# A nanobody against a bacterial DUF6998 domain-containing protein

The starting design was a nanobody (VHH) modelled against a bacterial DUF6998 domain-containing protein, with all three of its CDR loops touching the target.

Target sequence: MALTQMQLIQSLGEAMAWFEREINWGVPATELRHLCGRIGELYVAMITNGRMATEVNQRGYDVVSGAGERISVKTTAMAGGGGRITFNPNSLEHVDRVIVLRINTEEMQVETLLNVPVAEAITLMLPDEGGRRSIPLGRLIRKPPVRRDIKAVTEVSFQGYVIKELETGTIEVLRDGVPLTPVRPVLRELAVSLNVGLLNSNGNAFNTRQLGSQVIKSIQELSGTEVQQGSAPDPHAFDAPRQEDG

Starting design: QVQLQESGGGLVQAGGSLTLSCAVSGLTNYDDIVGWFRQAPGKEREFVAAILWSYGTKYYTDSVKGRFTISRDNAKNTVFLQMNSLKPEDTAVYYCAANRYLFWFFGGSSDAVDYWGQGTQVTVSS

The two are predicted to dock like this:
Amino acid sequence: MALTQMQLIQSLGEAMAWFEREINWGVPATELRHLCGRIGELYVAMITNGRMATEVNQRGYDVVSGAGERISVKTTAMAGGGGRITFNPNSLEHVDRVIVLRINTEEMQVETLLNVPVAEAITLMLPDEGGRRSIPLGRLIRKPPVRRDIKAVTEVSFQGYVIKELETGTIEVLRDGVPLTPVRPVLRELAVSLNVGLLNSNGNAFNTRQLGSQVIKSIQELSGTEVQQGSAPDPHAFDAPRQEDG
Amino acid sequence: QVQLQESGGGLVQAGGSLTLSCAVSGLTNYDDIVGWFRQAPGKEREFVAAILWSYGTKYYTDSVKGRFTISRDNAKNTVFLQMNSLKPEDTAVYYCAANRYLFWFFGGSSDAVDYWGQGTQVTVSS
Repeated sequence: MALTQMQLIQSLGEAMAWFEREINWGVPATELRHLCGRIGELYVAMITNGRMATEVNQRGYDVVSGAGERISVKTTAMAGGGGRITFNPNSLEHVDRVIVLRINTEEMQVETLLNVPVAEAITLMLPDEGGRRSIPLGRLIRKPPVRRDIKAVTEVSFQGYVIKELETGTIEVLRDGVPLTPVRPVLRELAVSLNVGLLNSNGNAFNTRQLGSQVIKSIQELSGTEVQQGSAPDPHAFDAPRQEDG
Repeated sequence: QVQLQESGGGLVQAGGSLTLSCAVSGLTNYDDIVGWFRQAPGKEREFVAAILWSYGTKYYTDSVKGRFTISRDNAKNTVFLQMNSLKPEDTAVYYCAANRYLFWFFGGSSDAVDYWGQGTQVTVSS
């Protein structure tokens, strides 16, 4: 029985909201493996116009794509490269494609780490316990180089916070010059204070970047606060033409 | 930095065809999506079509299914919208849109779009 694309999007949004509530309650992401797996399966079904395999007697794959590929989906919420993705080699003979996903809990978004035919995935695998194979996450999660001169493309101030959108799309929030981490809870509090909805028009939660964009937009509209950019306008930019010509 | 530049709009007779192009830069991830929204006078922007940058999966709103085709030039950073069998109801400003977070893009969720182009006018006369 196949879900429609809208049903997949709705189910994915609900699963992500559940995952976020568990994280907010202090449950470690590593304790939420089944929910992570479900999120990953829904995501892959959505992006491939596919259907999830039924839980009964499916062997080695989790999704059948719209093109008929049998896909093994592995999903992690690990932030660093210290873990590994484990495969049963016997199950892989029923698989055409391997997709490895990461749930980025700071951004509340799903990221693809690997999407390759199974033969290529096998070349990445190392021996592991019990005759299994694994791919170290450190080979898939590439941390960006140490931050360089990343510039803000938008900057606003509100109630003692400075909120920046960086040229990478990342949202920073500072208080007294100190970046706050994690930024998402602060953005949610600011959104409530500004009467900014936490859900998009489809009823699904904004991810962190989108929420930050909504908050910044609201601040700009609320007070007409000028956006701080490299070449800020003259403080009198809203005035009539200058009068230096007599 | 994602930049989007549309071209190809214009005036066309009902039943005619147009091809819109969107030059895209700054997309590097599997999970990036590019698509088209449109806005008719006095209406909200609505989703038209999208293509997953790396996955290649295509999506269409029901009213354009079978008439519009979205595609991507693999060798270039350009997305195309081929519009056939145009109707006066298709008259709108068409916006290229991009998102690094695809699952909020569909279903008319323009408030979740990360990047917009400037728009190009398509006018379909009776």

Everything said here about structures, outcomes and binding came from computational prediction, not measurement. Residues are numbered sequentially along each chain, not by an antibody scheme.

In CDR1, D31 hydrogen-bonded to target Y43 and T112. CDR2 gathered L52, Y55 and T57 around target I47, while binder Y59 reached target Q5 and M46. CDR3 laid L102, F103 and F106 on a hydrophobic helical surface that included target I9, L12, M16, Y43 and M46.

## 1. Y55L/Y59L

The CDR2 pair Y55L/Y59L greatly underperformed the starting design in silico. Y55 had packed against target I47, T112 and N115 and hydrogen-bonded to T112, while binder Y59 had bonded to the backbone of target M46. Leucine could supply neither bond, a possible reason why the variant could not be placed reliably.

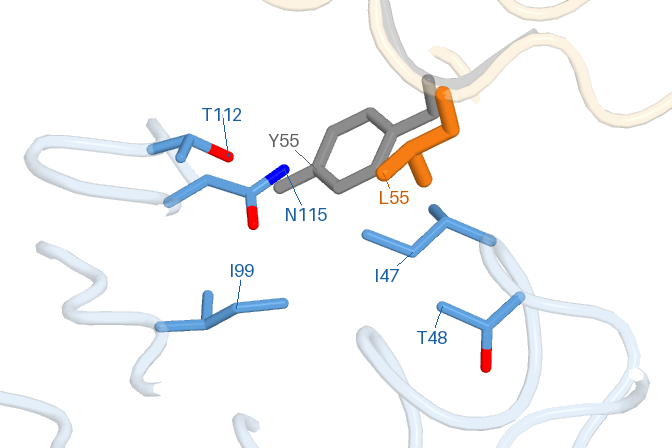
Y55L, with the variant laid onto the earlier pose, showing the old side chain in gray, the new in orange and target residues including I47, T112 and N115 in blue. Here and below, any dashes link polar atoms that lie close in one sampled model; the text follows the consensus of the predictions, so the two can differ.

## 2. K58Q/Y101R/L102Y

K58Q/Y101R/L102Y was far inferior to the starting design by the score. K58 had only grazed target N49, whereas binder Y101 had rested on target Q109, and binder L102 on target M46 and I47. No dependable pose emerged, so the contacts could not show which mutation did the harm.

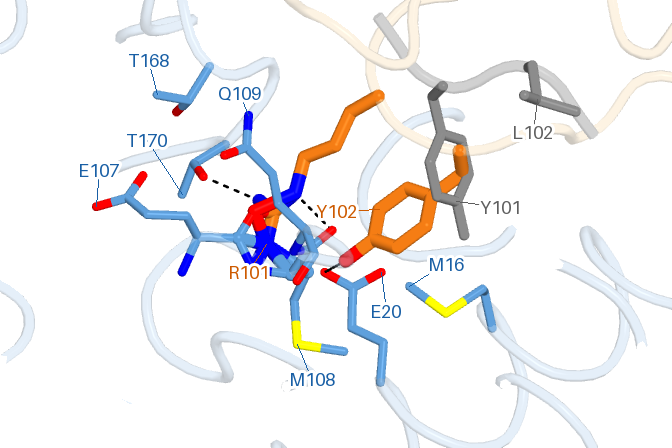
Y101R and L102Y with target M16, E107 and Q109.

## 3. Y55L/K58T/F103L

Y55L/K58T/F103L outperformed the starting design in silico and became the current lead. L55 kept target I47 but gave up T112 and N115, and binder position 58 still only brushed target N49. L103 retained target L12, M16 and Y43, trading M46 for Q109. Binder F106 picked up target M46, and binder Y101 gained target E107.

No single mutation could be credited. Still, Y55L was tolerated here, which cast suspicion on Y59L in step 1.

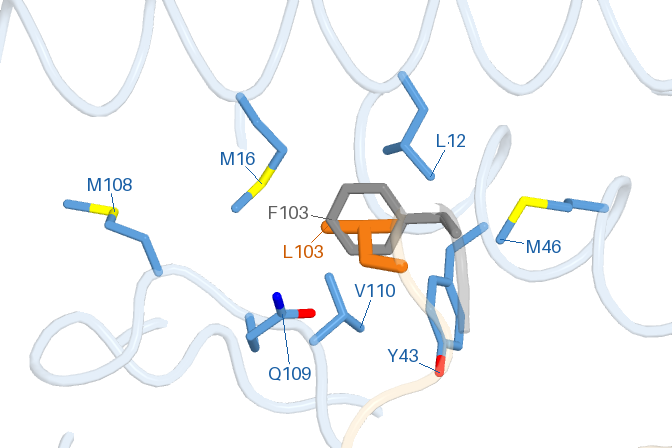
F103L among target L12, M16, Y43, M46 and Q109.

## 4. F106L/G107L

With F106L/G107L in CDR3, the design was superior to the current lead by the score, and both mutations were carried forward. L106 stayed on target I9 but left M46. G107 had made a backbone hydrogen bond to target N202; its replacement packed against target I9 and Q10.

The nanobody shifted, bringing its L103 onto target G13 and losing hydrogen bonds to target S201 and Q210. Broader nonpolar coverage of the target's N-terminal helix may have outweighed those losses.

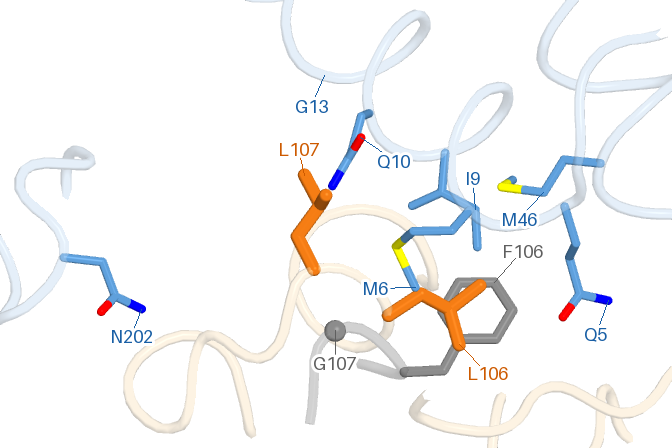
F106L and G107L with target I9, Q10, M46 and N202.

## 5. Y59G

Y59G alone underperformed the current lead in silico by a wide margin. The tyrosine had covered target Q5, I9 and M46 and hydrogen-bonded to the M46 backbone. Glycine, lacking a side chain, held no lasting contact. The pose moved, and CDR3 lost its packing on target G13 and Q10, suggesting that this CDR2 residue helped position the whole binder.

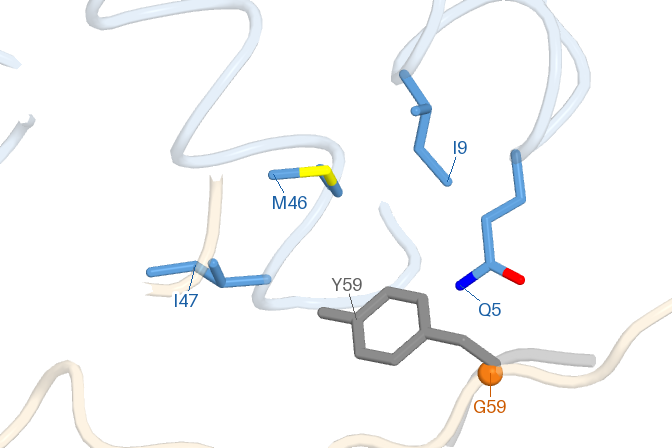
Y59G beside target Q5, I9, M46 and I47.

## 6. Y101V/S109H

By the score, Y101V/S109H was much inferior to the current lead. Y101 had lain against target Q109 and E111 and hydrogen-bonded to E111; the shorter valine kept only Q109. Binder H109 preserved the serine's bond to target N200 and added packing along that loop as the pose shifted. Losing target E111 was a plausible cost, although the histidine may also have contributed.

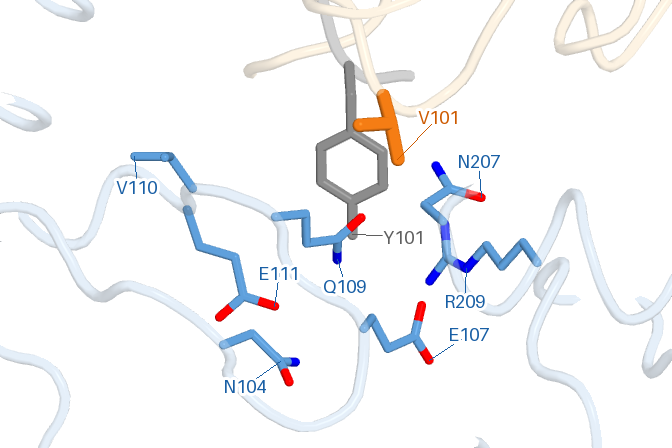
Y101V with target E107, Q109 and E111.

## 7. Y30N/L103G/L107G

The combination Y30N/L103G/L107G severely underperformed the current lead in silico. Y30 had rested on target T112 and N115, and the two leucines had together covered target I9, Q10, L12, G13 and M16. The variant had no trustworthy placement. Glycines remove hydrophobic surface and loosen a loop, which probably mattered, but their effect could not be separated from that of Y30N.

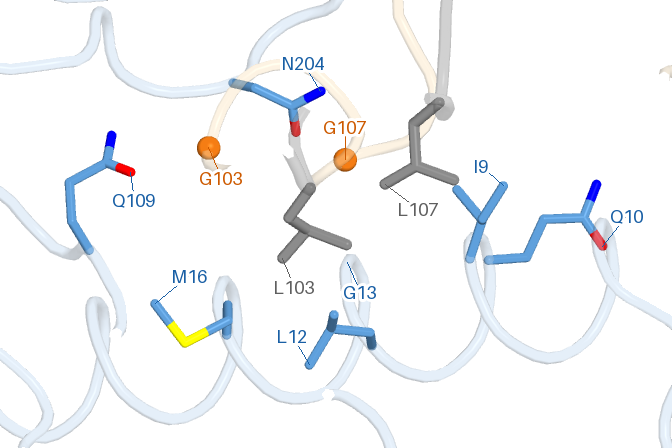
L103G and L107G with target I9, Q10, L12, G13 and M16.

## 8. G108S

G108S proved inferior to the current lead by the score. Glycine and serine alike only skimmed target N202, so local contacts did not explain the result. Elsewhere, binder A112 regained a backbone bond to target Q210, while binder L103 lost target G13. The loop may have relied on glycine's backbone freedom.

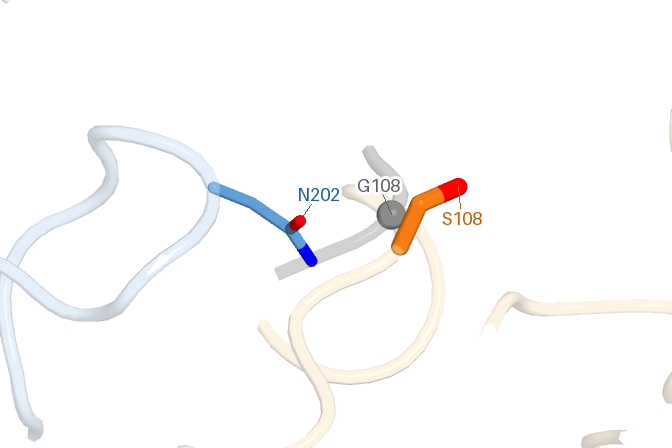
G108S next to target N202.

## 9. Y59S

In silico, Y59S greatly underperformed the current lead. No reliable pose remained. Serine retained a hydroxyl, but was presumably too short to reach the backbone of target M46 and had no ring to spread over target Q5, I9 and M46. As with glycine, a small residue could not replace this tyrosine.

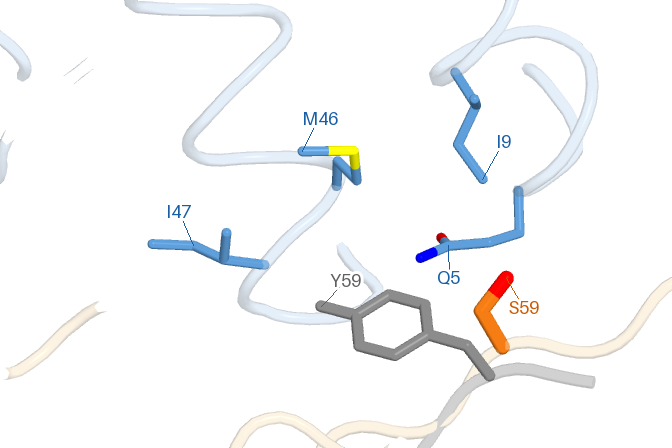
Y59S with target Q5, I9, M46 and I47.

## 10. L55P/Y101R

L55P/Y101R left the design far inferior to the current lead by the score. Proline scarcely reached target I47, against which the leucine had packed. R101 kept target Q109 and formed a salt bridge with target E107, but lost E111 and lay near the positive target R209. Repulsion and lost packing may both have counted, and the new salt bridge was not enough to compensate.

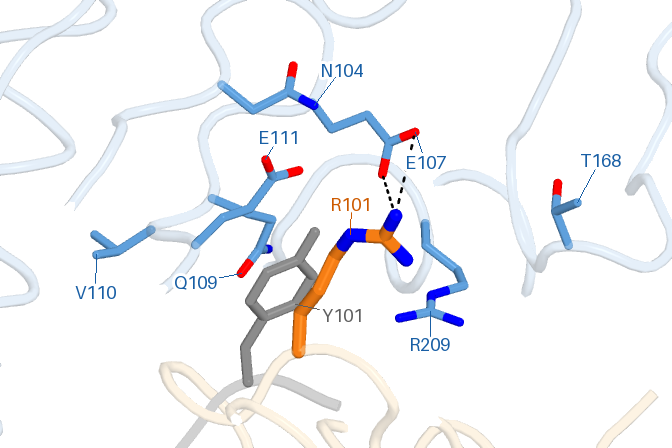
Y101R amid target E107, Q109, E111 and R209.

## 11. L52V/Y115F

The pair L52V/Y115F underperformed the current lead in silico. Shortening L52 removed its packing on target I47, and binder L103 lost target G13. Neither tyrosine nor phenylalanine at binder position 115 touched the target consistently, making L52V the likelier cause, though it was not tested alone.

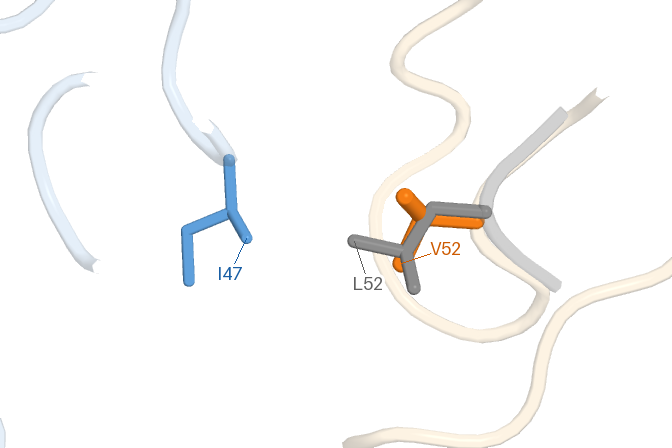
L52V beside target I47.

## 12. Y101F/L106R/L107I

Y101F/L106R/L107I was inferior to the current lead by the score, and the gap was large. The complex could not be modelled with confidence, leaving only the old contacts as clues. Phenylalanine lacked the hydroxyl for bonding to target E111, arginine put a charge where leucine had met hydrophobic target I9, and isoleucine changed the shape facing target I9 and Q10. Any of these could have hurt.

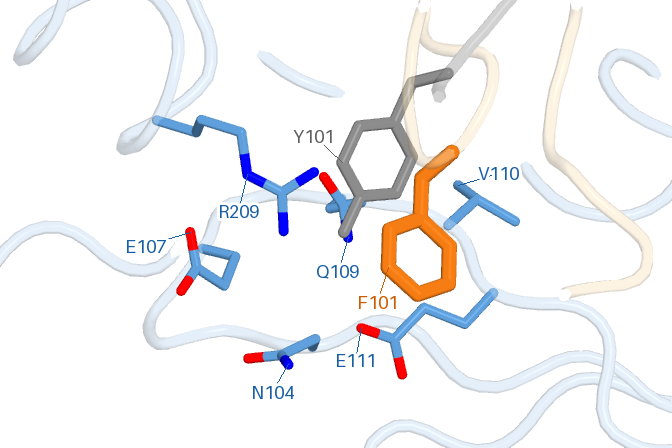
Y101F with target E107, Q109 and E111.

## 13. Y30W/Y59G/L102I

A variant carrying Y30W/Y59G/L102I heavily underperformed the current lead in silico. W30 kept target T112 and N115, and binder I102 added target I47 to the leucine's Y43 and M46. Binder G59 again made no stable contact, and the pose shifted with losses at target G13 and Q10. The resemblance to step 5 suggested that Y59G was enough to explain the drop.

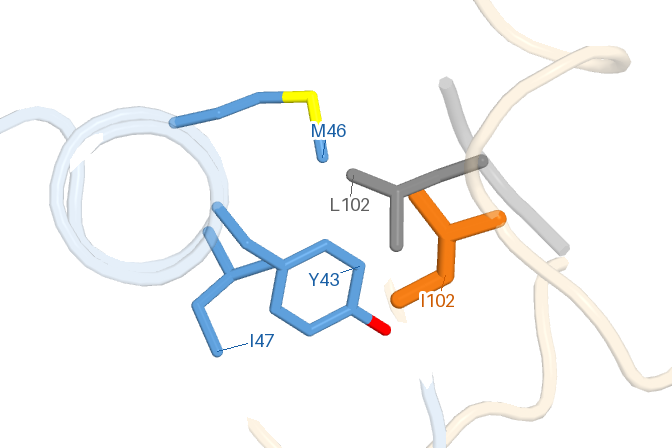
L102I against target Y43, M46 and I47.

## 14. T57L/Y59G/D111I

Judged by the score, T57L/Y59G/D111I was far inferior to the current lead. T57 had hydrogen-bonded to the backbone of target I47, and binder D111 to target S201, roles that nonpolar side chains could not fill. No credible pose was found. Because Y59G was damaging alone, this step said little about the other two mutations.

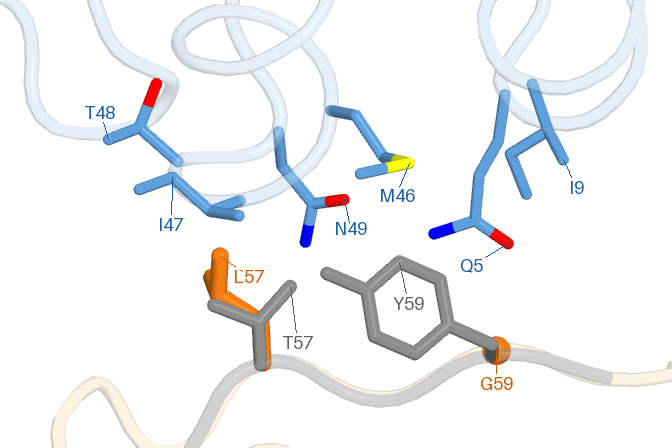
T57L and Y59G, with the variant laid onto the earlier pose, near target Q5, I9, M46 and I47.

## 15. L102P

L102P outperformed the current lead in silico and was kept. Proline packed against target Y43 and M46, just as leucine had, but the pose shifted and binder Y115 gained a hydrogen bond to target R209. Proline restricts the backbone, so it may have favored a CDR3 shape suited to this surface.

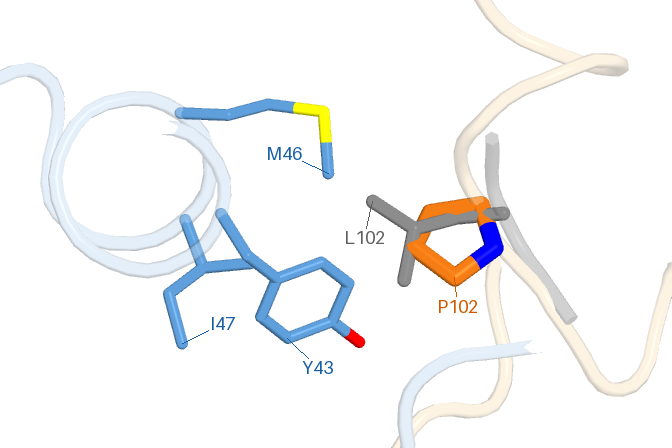
L102P with target Y43, M46 and I47.

## The final design and what the predictions favor

The best design carried Y55L/K58T/L102P/F103L/F106L/G107L. It was far superior to the start by the score, and its interface was predicted with confidence.

Final design: QVQLQESGGGLVQAGGSLTLSCAVSGLTNYDDIVGWFRQAPGKEREFVAAILWSLGTTYYTDSVKGRFTISRDNAKNTVFLQMNSLKPEDTAVYYCAANRYPLWFLLGSSDAVDYWGQGTQVTVSS

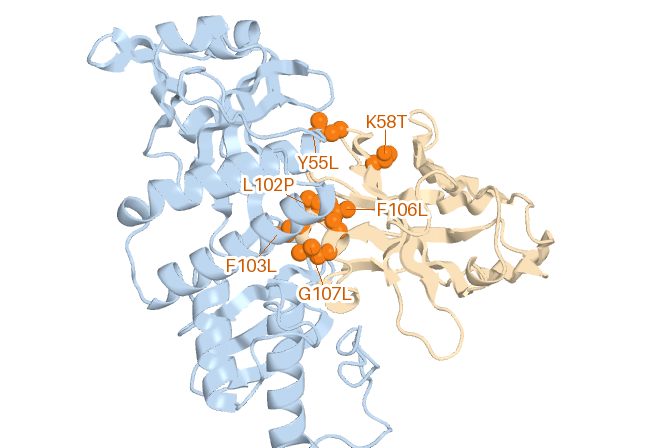
The whole final complex, with the target in pale blue, the binder in pale orange and side chains that differ from the start as orange spheres.

The predictions favor a compact, nonpolar CDR3 over the target's helices. Proline suits binder position 102, against target Y43 and M46. Leucines at binder 103, 106 and 107 together cover target I9, Q10, L12, G13 and M16, though none was tested singly. In CDR2, the clearest preference is for Y59, which combines broad packing with a bond to the backbone of target M46. Binder L52, L55 and T57 surround target I47.

Polar contacts border this patch: binder D31 with target Y43 and T112, binder Y101 with target E111, binder R100 with target E107, binder D111 with target S201, and binder Y115 with target R209. Tyrosine looks the safest choice at 101, although it was only ever replaced alongside other mutations.

The predictions argue most directly against small residues at binder position 59 and serine in place of G108. More tentatively, they disfavor shortening L52, proline at 55, arginine at 101 or 106, and stripping 103 and 107 to glycine.